# An antibody Fv against a pentapeptide repeat protein

The surface this antibody Fv covers runs from a short helical stretch, across loops rich in small polar and acidic residues, to strands bearing tyrosine and tryptophan. It belongs to a pentapeptide repeat-containing protein from an unclassified Halodesulfovibrio. All structures and outcomes here come from computation, not experiment.

Target sequence: MRQSHFELLSNGSRAWNNWRNEYPEVEPDLSSADLSEKNLSGYNLHSCNLQHATLANCDLQDVNLTNANLEGANLAGSYVYWTTLSNAKICMLQLAKANVWKPIM

Starting Fv: VH: EVQLQESGPGLVKPGGSLSLSCAASGFTFSNYYFSWVRQTPERGLEWVAYINTSDTTYYAPSTVKGRFTVSRDNAKNTLYLQMNSLTSEDTAVYYCAATGAPYVKAYLYWGQGTLVTVSS VL: DIQMTQSPASLSASVGDRVTITCRASENIKKFLAWYQQKPGKSPKLLVYNANNLAEGVPSRFSGSGSGTDFSLTISSLQPEDFATYYCQHGDPRSTTFGSGTKLEIK

This is the structural model for those sequences.
């Protein structure tokens, strides 16, 4: 993971999403990040590298994960509610461990 | 000592407008998402509007039909509801309500409610 | 839209009674149902989330059960302070719906 990208998450979703809109060419590197129990609702995580990240018990409601790489990520107990997963690299076994409601595939 | 406090009661004529505010304290406001919920004796609790931490909004279709706008100001820890083209059917007690993990789909914190009266 | 059918509309019971209130969803909502208590002149208070999880500070005499379409709230030994109206709620912000309420009157 890139530490500066990880630290930007702590500024809240509005700041993160403004940064994403300002620098749309950047693909954030959050690989192997410990994001467990965070409220990430409404974050724009499109095209993020989340390989081997832990998202256990995260609130992922309304999160945009379009084209995100979630290979090896831990989603156990997370809230995948209205989460956009279009073209994300994720398998059904990972989702089976989450609380899933109406994801956008 | 979490507190949500709606703005004081409002009286408005049909066709008029009113803006409600909800001041919050005792938690990290930017980490929560909010709804407005209204209540009358005949209709009970009725969800009105929702806003998440990234300003994504959803509205109850039968309630708002383009008349209501929810917004938030994270610097002021305040939630807003702008209501336009009001009718007598909009008369209710309006609550602001907050939620986040682990309660994601349930509202843990509620304001005390504020009465909005739409009457000639 | 999802409809929440709550029953009974009202109930009278004595202190110490076991009381059960039911809620039926018009479609499968898994476990995504909450219960609220509302006393006269007060705002709703969360009792149960995700069908069977007690909210912080809620007395253990309250319990929720069910999944899919059929849910219940049980008070195992009714206390005088339990006089209130109880609401179920499906917790989807894009289609959030409350039940019509059950008024519990203590004799």
């Amino acid at each position: 993971m890139r530490q500066s990208h990880f630290e930007l998450l702590s500024n809240g979703s509005r700041a993160w999403n403004n940064w994403r809109n300002e620098y749309p060419e950047v693909e954030p590197d959050l690989s192997s990040a410990d994001l467990s129990e965070k409220n990430l609702s409404g974050y724009n995580l499109h095209s993020c590298n989340l390989q081997h990240a832990t998202l256990a018990n995260c609130d992922l409601q309304d999160v945009n994960l379009t084209n995100a790489n979630l290979e090896g990520a831990n989603l156990a107990g997370s809230y995948v509610y209205w989460t956009t997963l279009s073209n994300a690299k994720i398998c059904m076994l990972q989702l089976a461990k989450a609380n899933v409601w109406k994801p956008i595939m | 000592e979490v507190q949500l406090q709606e703005s004081g009661p409002g009286l408005v004529k049909p066709g008029g407008s009113l803006s409600l505010s909800c001041a919050a304290s005792g938690f990290t406001f930017s980490n929560y998402y909010f709804s407005w919920v209204r209540q009358t004796p005949e209709r009970g609790l009725e969800w009105v509007a929702y806003i998440n931490t990234s300003d994504t909004t959803y509205y109850a279709p039968s309630t708002v039909k383009g008349r209501f706008t929810v917004s938030r100001d994270n610097a002021k820890n305040t939630l807003y509801l702008q209501m336009n083209s009001l009718t007598s059917e909009d008369t209710a007690v309006y609550y602001c309500a907050a939620t986040g993990a682990p309660y994601v789909k349930a509202y843990l914190y509620w304001g005390q409610g504020t009465l909005v009266t739409v009457s000639s | 839209d999802i409809q929440m059918t709550q029953s009974p509309a009202s109930l009278s019971a004595s202190v110490g009674d076991r009381v059960t209130i039911t809620c039926r969803a018009s479609e499968n909502i898994k476990k995504f149902l909450a219960w609220y208590q509302q006393k006269p002149g007060k705002s709703p208070k969360l009792l149960v989330y995700n069908a069977n999880n007690l909210a912080e500070g809620v007395p253990s005499r309250f319990s929720g059960s069910g999944s899919g379409t059929d849910f219940s709230l049980t008070i195992s030994s009714l206390q005088p302070e339990d006089f209130a109206t109880y609401y179920c709620q499906h917790g989807d912000p894009r289609s959030t719906t409350f039940g019509s309420g059950t008024k519990l009157e203590i004799k």

Binder residues carry H: or L: for the heavy or light chain, numbered sequentially along each; unprefixed residues are the target's. Each design makes one substitution in the parent sequence, the best so far.

## Contacts at Gln61, Trp101 and Arg14

H:Tyr33His changes a CDR-H1 ring that rests against Gln61. It is predicted to be favorable for binding and joins the parent sequence. The histidine hydrogen-bonds to Asp59 instead, so a compact polar ring probably suits this acidic spot better.

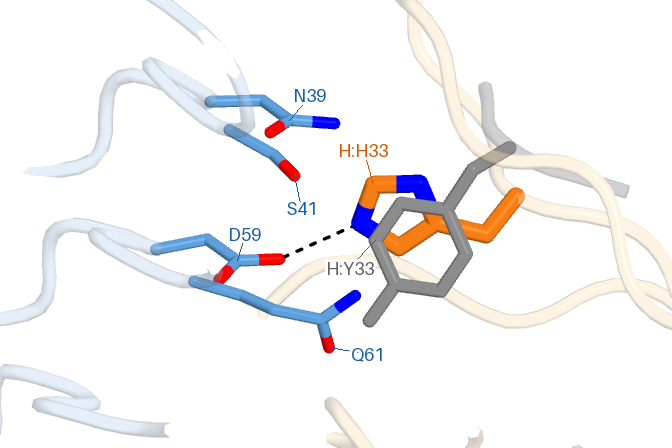
H:Tyr33His near Asn39, Ser41, Asp59 and Gln61, with the old side chain gray, the new one orange and target residues blue. These views use one predicted model apiece and draw its polar contacts as dashes; the text goes by what most predictions agree on, which may be fewer bonds.

L:Lys30Trp replaces a CDR-L1 lysine that hydrogen-bonds to the Val100 backbone and lies along Trp101. The substitution is predicted to be detrimental to binding. Tryptophan keeps the Trp101 contact but loses the bond, and H:Ser54 loses its bond to the Ser41 backbone. New H:Tyr103 contacts with Glu37 and Asn57 apparently do not compensate.

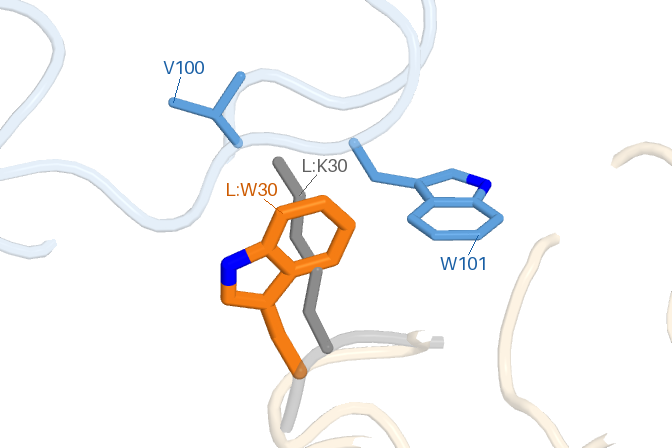
L:Lys30Trp with Val100 and Trp101.

H:Asp55Lys reverses the charge of a CDR-H2 residue salt-bridged to Arg14. It yields a binder expected to grip less firmly than the parent sequence. The lysine finds no stable partner, and its positive charge is probably unwelcome beside the arginine.

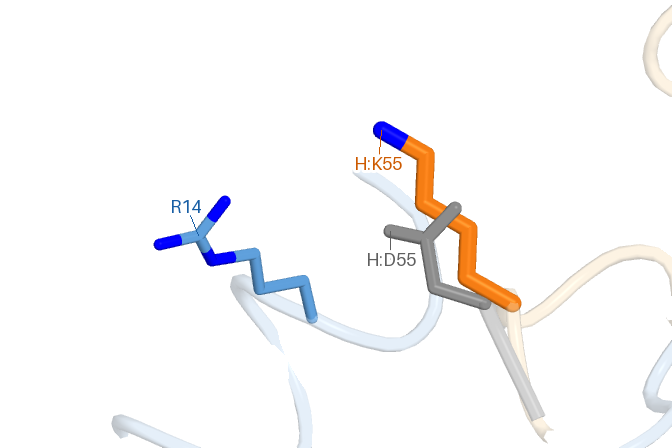
H:Asp55Lys with Arg14.

## Around Gln61 and Asp62

H:Lys105Phe removes a CDR-H3 lysine that, in the current parent sequence, salt-bridges Asp59, hydrogen-bonds to Gln61 and touches Tyr79 and Tyr81. Calculations indicate that this favors complex formation, and it is carried forward. The phenylalanine sits against Gln61 and Tyr81, while H:Val104 gains contact with Tyr81, H:Tyr58 with Asp62, and H:Thr53 a bond to Ser41. A rigid ring may fit here well enough to outweigh the lysine's polar interactions, which come at the cost of shedding water.

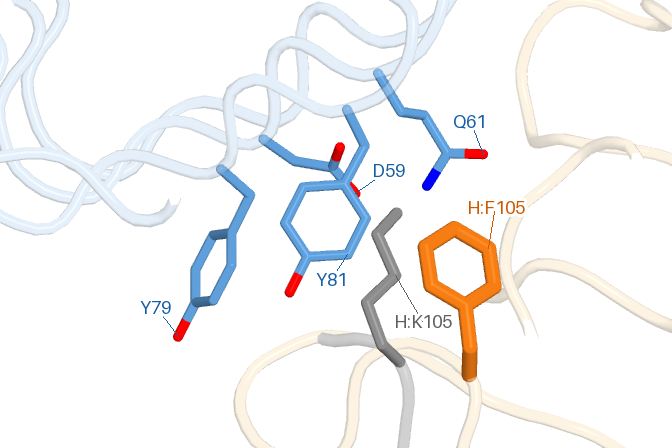
H:Lys105Phe with Asp59, Gln61, Tyr79 and Tyr81.

L:Pro93Asp alters a CDR-L3 proline nestled against Gln61, Tyr81 and Trp82. It is predicted to be strongly unfavorable for binding. The aspartate keeps only Gln61 and brings a like charge close to Asp62; H:Tyr58 also lets go of Asp62, and H:Thr53 of Ser41. Repulsion probably compounds the loss of proline's fit against the rings.

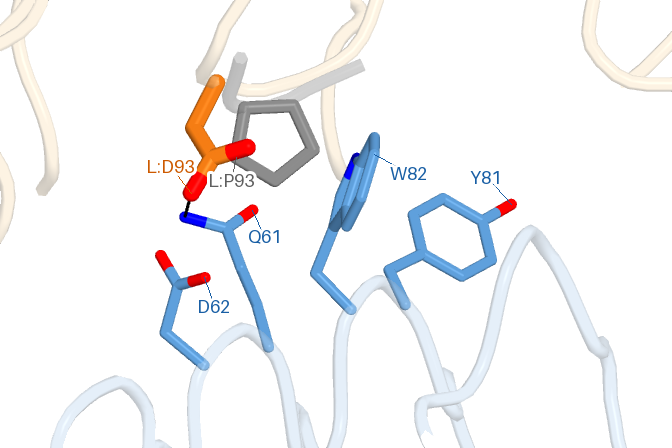
L:Pro93Asp with Gln61, Asp62, Tyr81 and Trp82.

H:Asn52Ser shortens a CDR-H2 residue that only grazes Ser41, Gly42, Gln61 and Asp62. Applied to this binder, it is predicted to be roughly neutral, and the asparagine stays. Serine just brushes Gln61, and neighboring H:Thr53 and H:Ser54 lose hydrogen bonds to Ser41 and Ser13. The contacts do not explain why those losses cost so little.

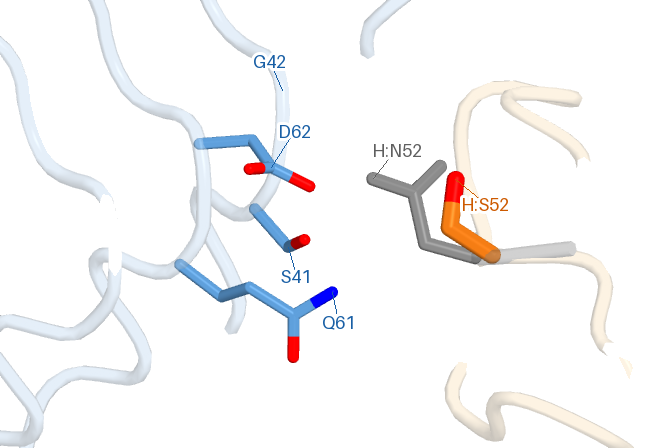
H:Asn52Ser with Ser41, Gly42, Gln61 and Asp62.

L:Pro93Arg puts a positive charge in place of the proline lying against Gln61, Tyr81 and Trp82. The resulting binder is expected to grip far less firmly. Arginine touches Trp82 and salt-bridges Asp62, to which H:Asn52 also gains a bond, but it abandons Gln61 and Tyr81, and H:Tyr58 no longer rests against Asp62. Since both charges fare badly, proline's shape and backbone restraint are likely what matter.

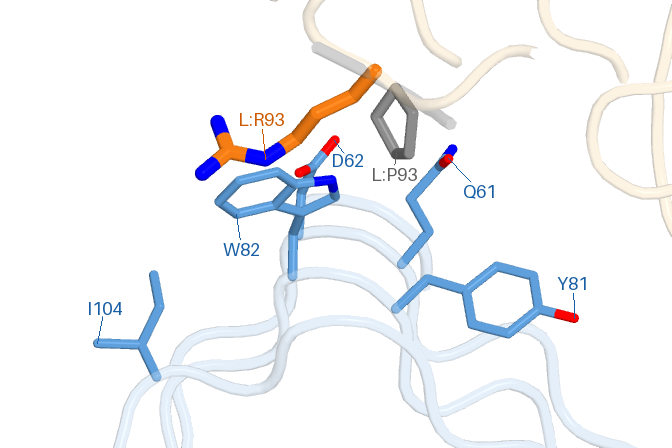
L:Pro93Arg with Gln61, Asp62, Tyr81 and Trp82.

## CDR-H2 and the Asp62 loop

H:Thr53Glu replaces a threonine hydrogen-bonded to Asn39 and Ser41. Calculations indicate that it strongly disfavors complex formation. The glutamate lies against Ser13 and bonds to it through the backbone, and new bonds appear at H:His33, H:Ser54 and H:Pro102. These seem a poor exchange for a short hydroxyl side chain that reaches both original partners.

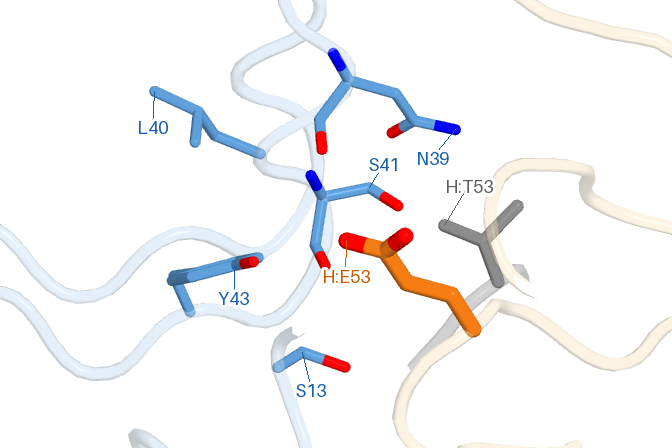
H:Thr53Glu with Ser13, Asn39, Leu40, Ser41 and Tyr43.

H:Tyr58Lys exchanges a tyrosine that both hydrogen-bonds to Asp62 and leans against it. This is computed to be unfavorable for binding. Despite its complementary charge, lysine makes no lasting target contact, and a new H:Pro102 backbone bond to Tyr79 does not rescue it. The ring probably holds its hydroxyl in place as a flexible chain cannot hold an amine.

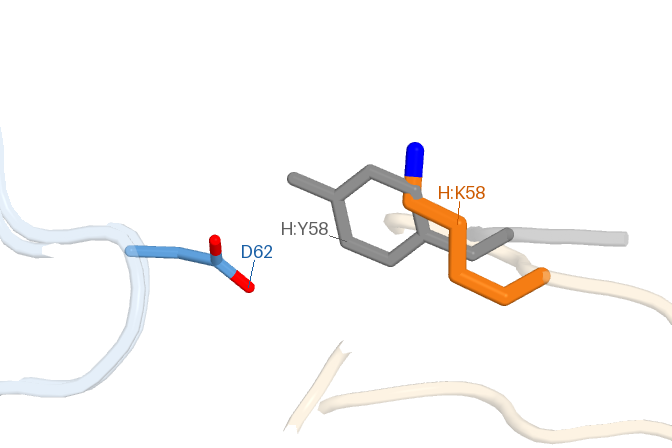
H:Tyr58Lys with Asp62.

H:Ser54Asp changes a serine that bonds to Ser13 and the Ser41 backbone while sitting against Gly42. It is predicted to be detrimental to binding. Aspartate only skims Ser13, Arg14 and Gly42; contacts elsewhere reshuffle, with H:Tyr58 no longer resting against Asp62. A carboxylate cannot donate a hydrogen bond as the hydroxyl can, which likely matters here.

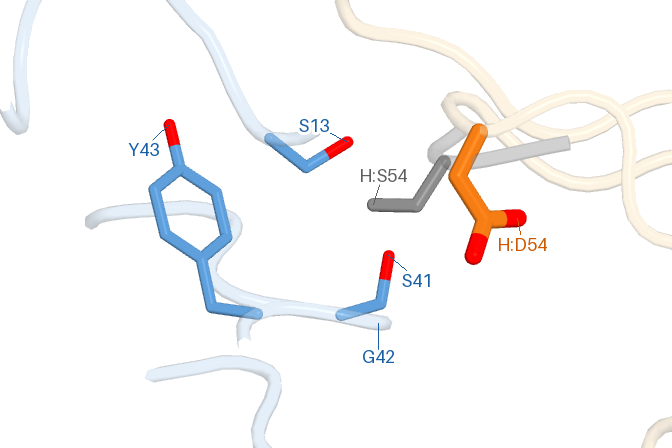
H:Ser54Asp with Ser13, Ser41, Gly42 and Tyr43.

L:Arg94Pro removes a CDR-L3 arginine that salt-bridges Asp62 and lies against Trp82. This yields a binder predicted to grip far less firmly. The complex cannot be modelled reliably, so its contacts are unknown. Proline offers neither arginine's charge nor its reach, and may also distort the loop.

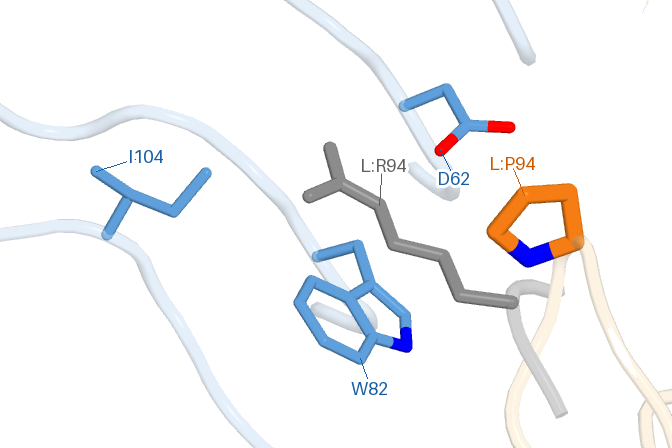
L:Arg94Pro with Asp62, Trp82 and Ile104.

H:Asp55Tyr places a ring where aspartate pairs with Arg14. Calculations indicate that this is about neutral toward complex formation, so the parent sequence is unchanged. Tyrosine lies against Arg14, plausibly trading the salt bridge for a cation–π interaction. Taken with the lysine result, this suggests that the position needs a partner for arginine, though not necessarily an acid.

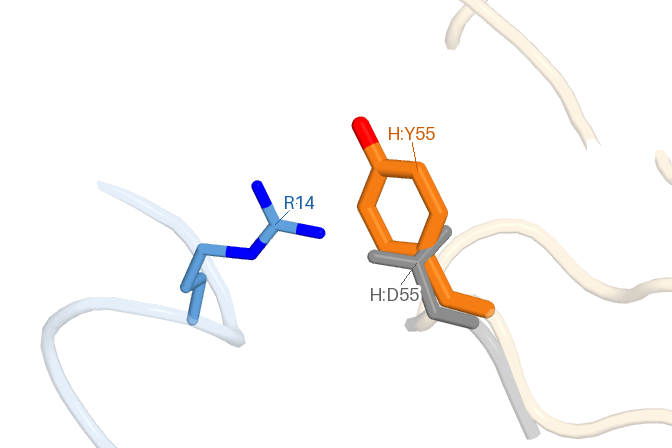
H:Asp55Tyr with Arg14.

H:Ser54Glu tries a longer acid at the serine that contacts Ser13, the Ser41 backbone and Gly42. It is predicted to be unfavorable for binding. Glutamate touches and bonds to Ser13 but gives up Ser41 and Gly42, and H:Tyr58 again stops resting against Asp62. Both acids point to a site that prefers a small hydrogen-bond donor.

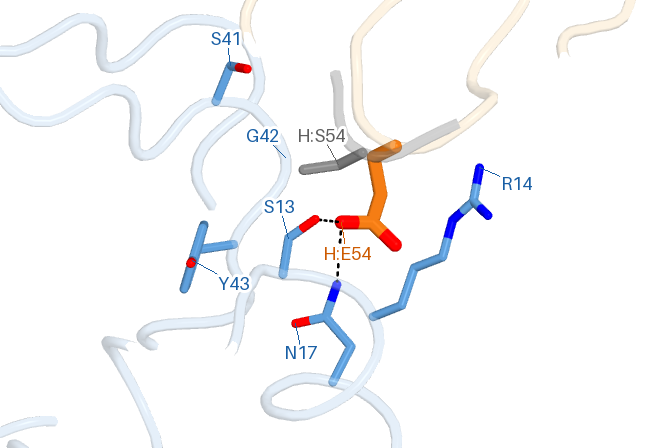
H:Ser54Glu with Ser13, Arg14, Asn17, Ser41, Gly42 and Tyr43.

## CDR-L3 at Trp82 and Trp101

L:Asp92Tyr replaces an aspartate that touches and hydrogen-bonds to both Trp82 and Trp101. Applied to this binder, it is predicted to be highly detrimental. No dependable binding arrangement emerges. The small carboxylate presumably accepts bonds from the indole NH groups, in a space that may not admit a ring.

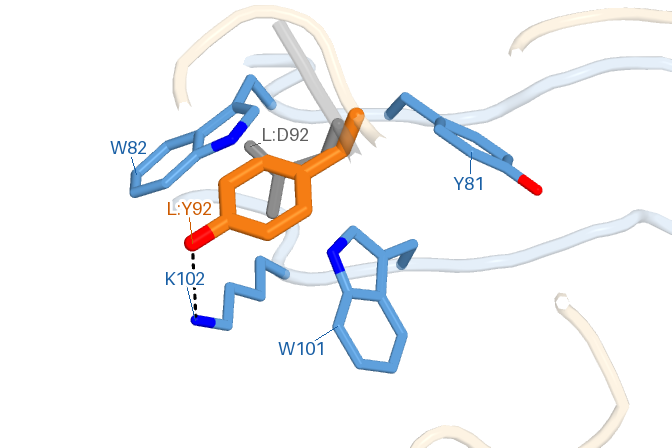
L:Asp92Tyr with Tyr81, Trp82, Trp101 and Lys102.

L:Asp92His offers the same pair of tryptophans a smaller, polar ring in place of the aspartate. The binder is expected to grip far less firmly, and its placement on the target is again uncertain. Hydrogen-bonding ability alone seems insufficient; aspartate's size, charge or both are probably needed.

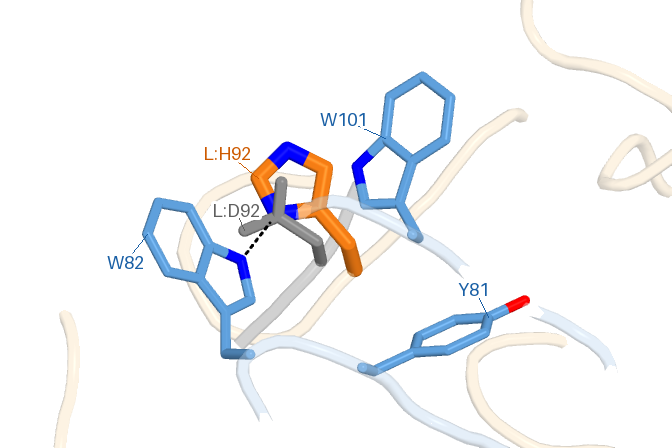
L:Asp92His with Tyr81, Trp82 and Trp101.

L:Arg94Met substitutes a long, uncharged chain for the arginine spanning Asp62 and Trp82. Calculations indicate that this strongly disfavors complex formation. Methionine keeps the Trp82 contact but loses the salt bridge, and L:Asp92 loses its bond to Trp82 while gaining a bridge to Lys102. Together with proline, this suggests that pairing with Asp62 is central to the arginine's role.

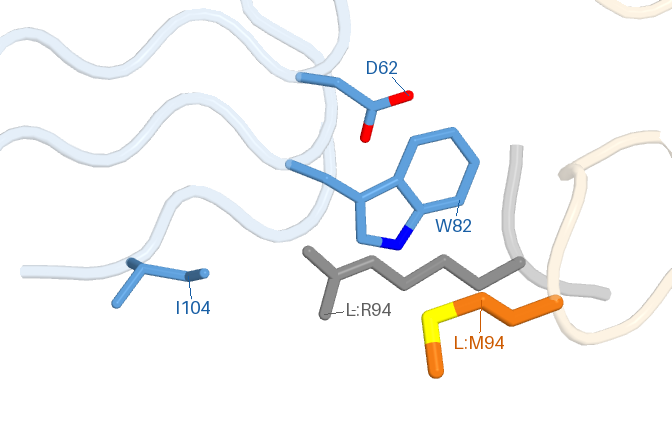
L:Arg94Met with Asp62, Trp82 and Ile104.

## CDR-H3 beside Tyr79

H:Pro102Lys changes a proline in only glancing contact with Tyr79. It is predicted to be favorable for binding and is kept. The lysine is equally marginal to the interface, so its own contacts do not explain the gain. Instead H:Ala101 meets Asp59, H:Tyr50 and H:Asn52 engage Gln61 more closely, and H:Val104 leaves Tyr79 and Tyr81. Removing proline may let the loop settle differently.

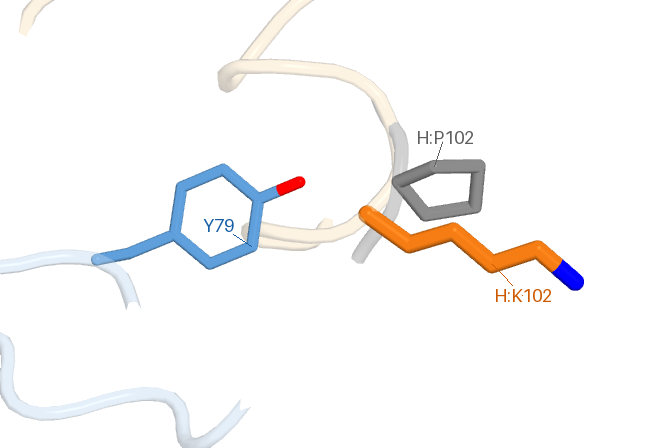
H:Pro102Lys with Tyr79.

## What the target asks of a binder

The best design carries H:Tyr33His/H:Pro102Lys/H:Lys105Phe. It is predicted to bind far better than the starting Fv, with a confidently modelled interface.

Final Fv: VH: EVQLQESGPGLVKPGGSLSLSCAASGFTFSNYHFSWVRQTPERGLEWVAYINTSDTTYYAPSTVKGRFTVSRDNAKNTLYLQMNSLTSEDTAVYYCAATGAKYVFAYLYWGQGTLVTVSS VL: DIQMTQSPASLSASVGDRVTITCRASENIKKFLAWYQQKPGKSPKLLVYNANNLAEGVPSRFSGSGSGTDFSLTISSLQPEDFATYYCQHGDPRSTTFGSGTKLEIK

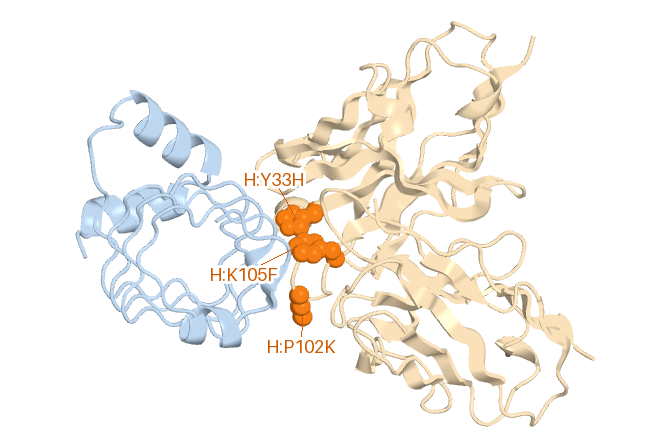
The final complex, with the target pale blue, the binder pale orange and side chains that differ from the start as orange spheres.

The predictions favor keeping the CDR-L3 core: L:Asp92 as a small acceptor for Trp82 and Trp101, L:Pro93 against Gln61 and Tyr81, and L:Arg94 paired with Asp62. Every substitution tried there carries a large predicted cost. At the edge, L:Lys30 is preferred over tryptophan, probably as a donor to the Val100 backbone.

On the heavy chain, they favor short hydroxyl side chains at H:Thr53 and H:Ser54 for Ser13, Asn39 and Ser41, and rings in the middle: H:His33 for Asp59, H:Tyr58 for Asp62, and H:Phe105 for Gln61 and Tyr81. Arg14 accepts aspartate or tyrosine at H:55, serine is tolerated at H:52, and lysine is preferred to proline at H:102, apparently indirectly.

The changes to avoid, by these predictions, are acids at H:53 and H:54, rings at L:92 and a positive charge facing Arg14. Around Asp59 and Asp62, a complementary charge is no reason by itself to give up a well-fitting side chain.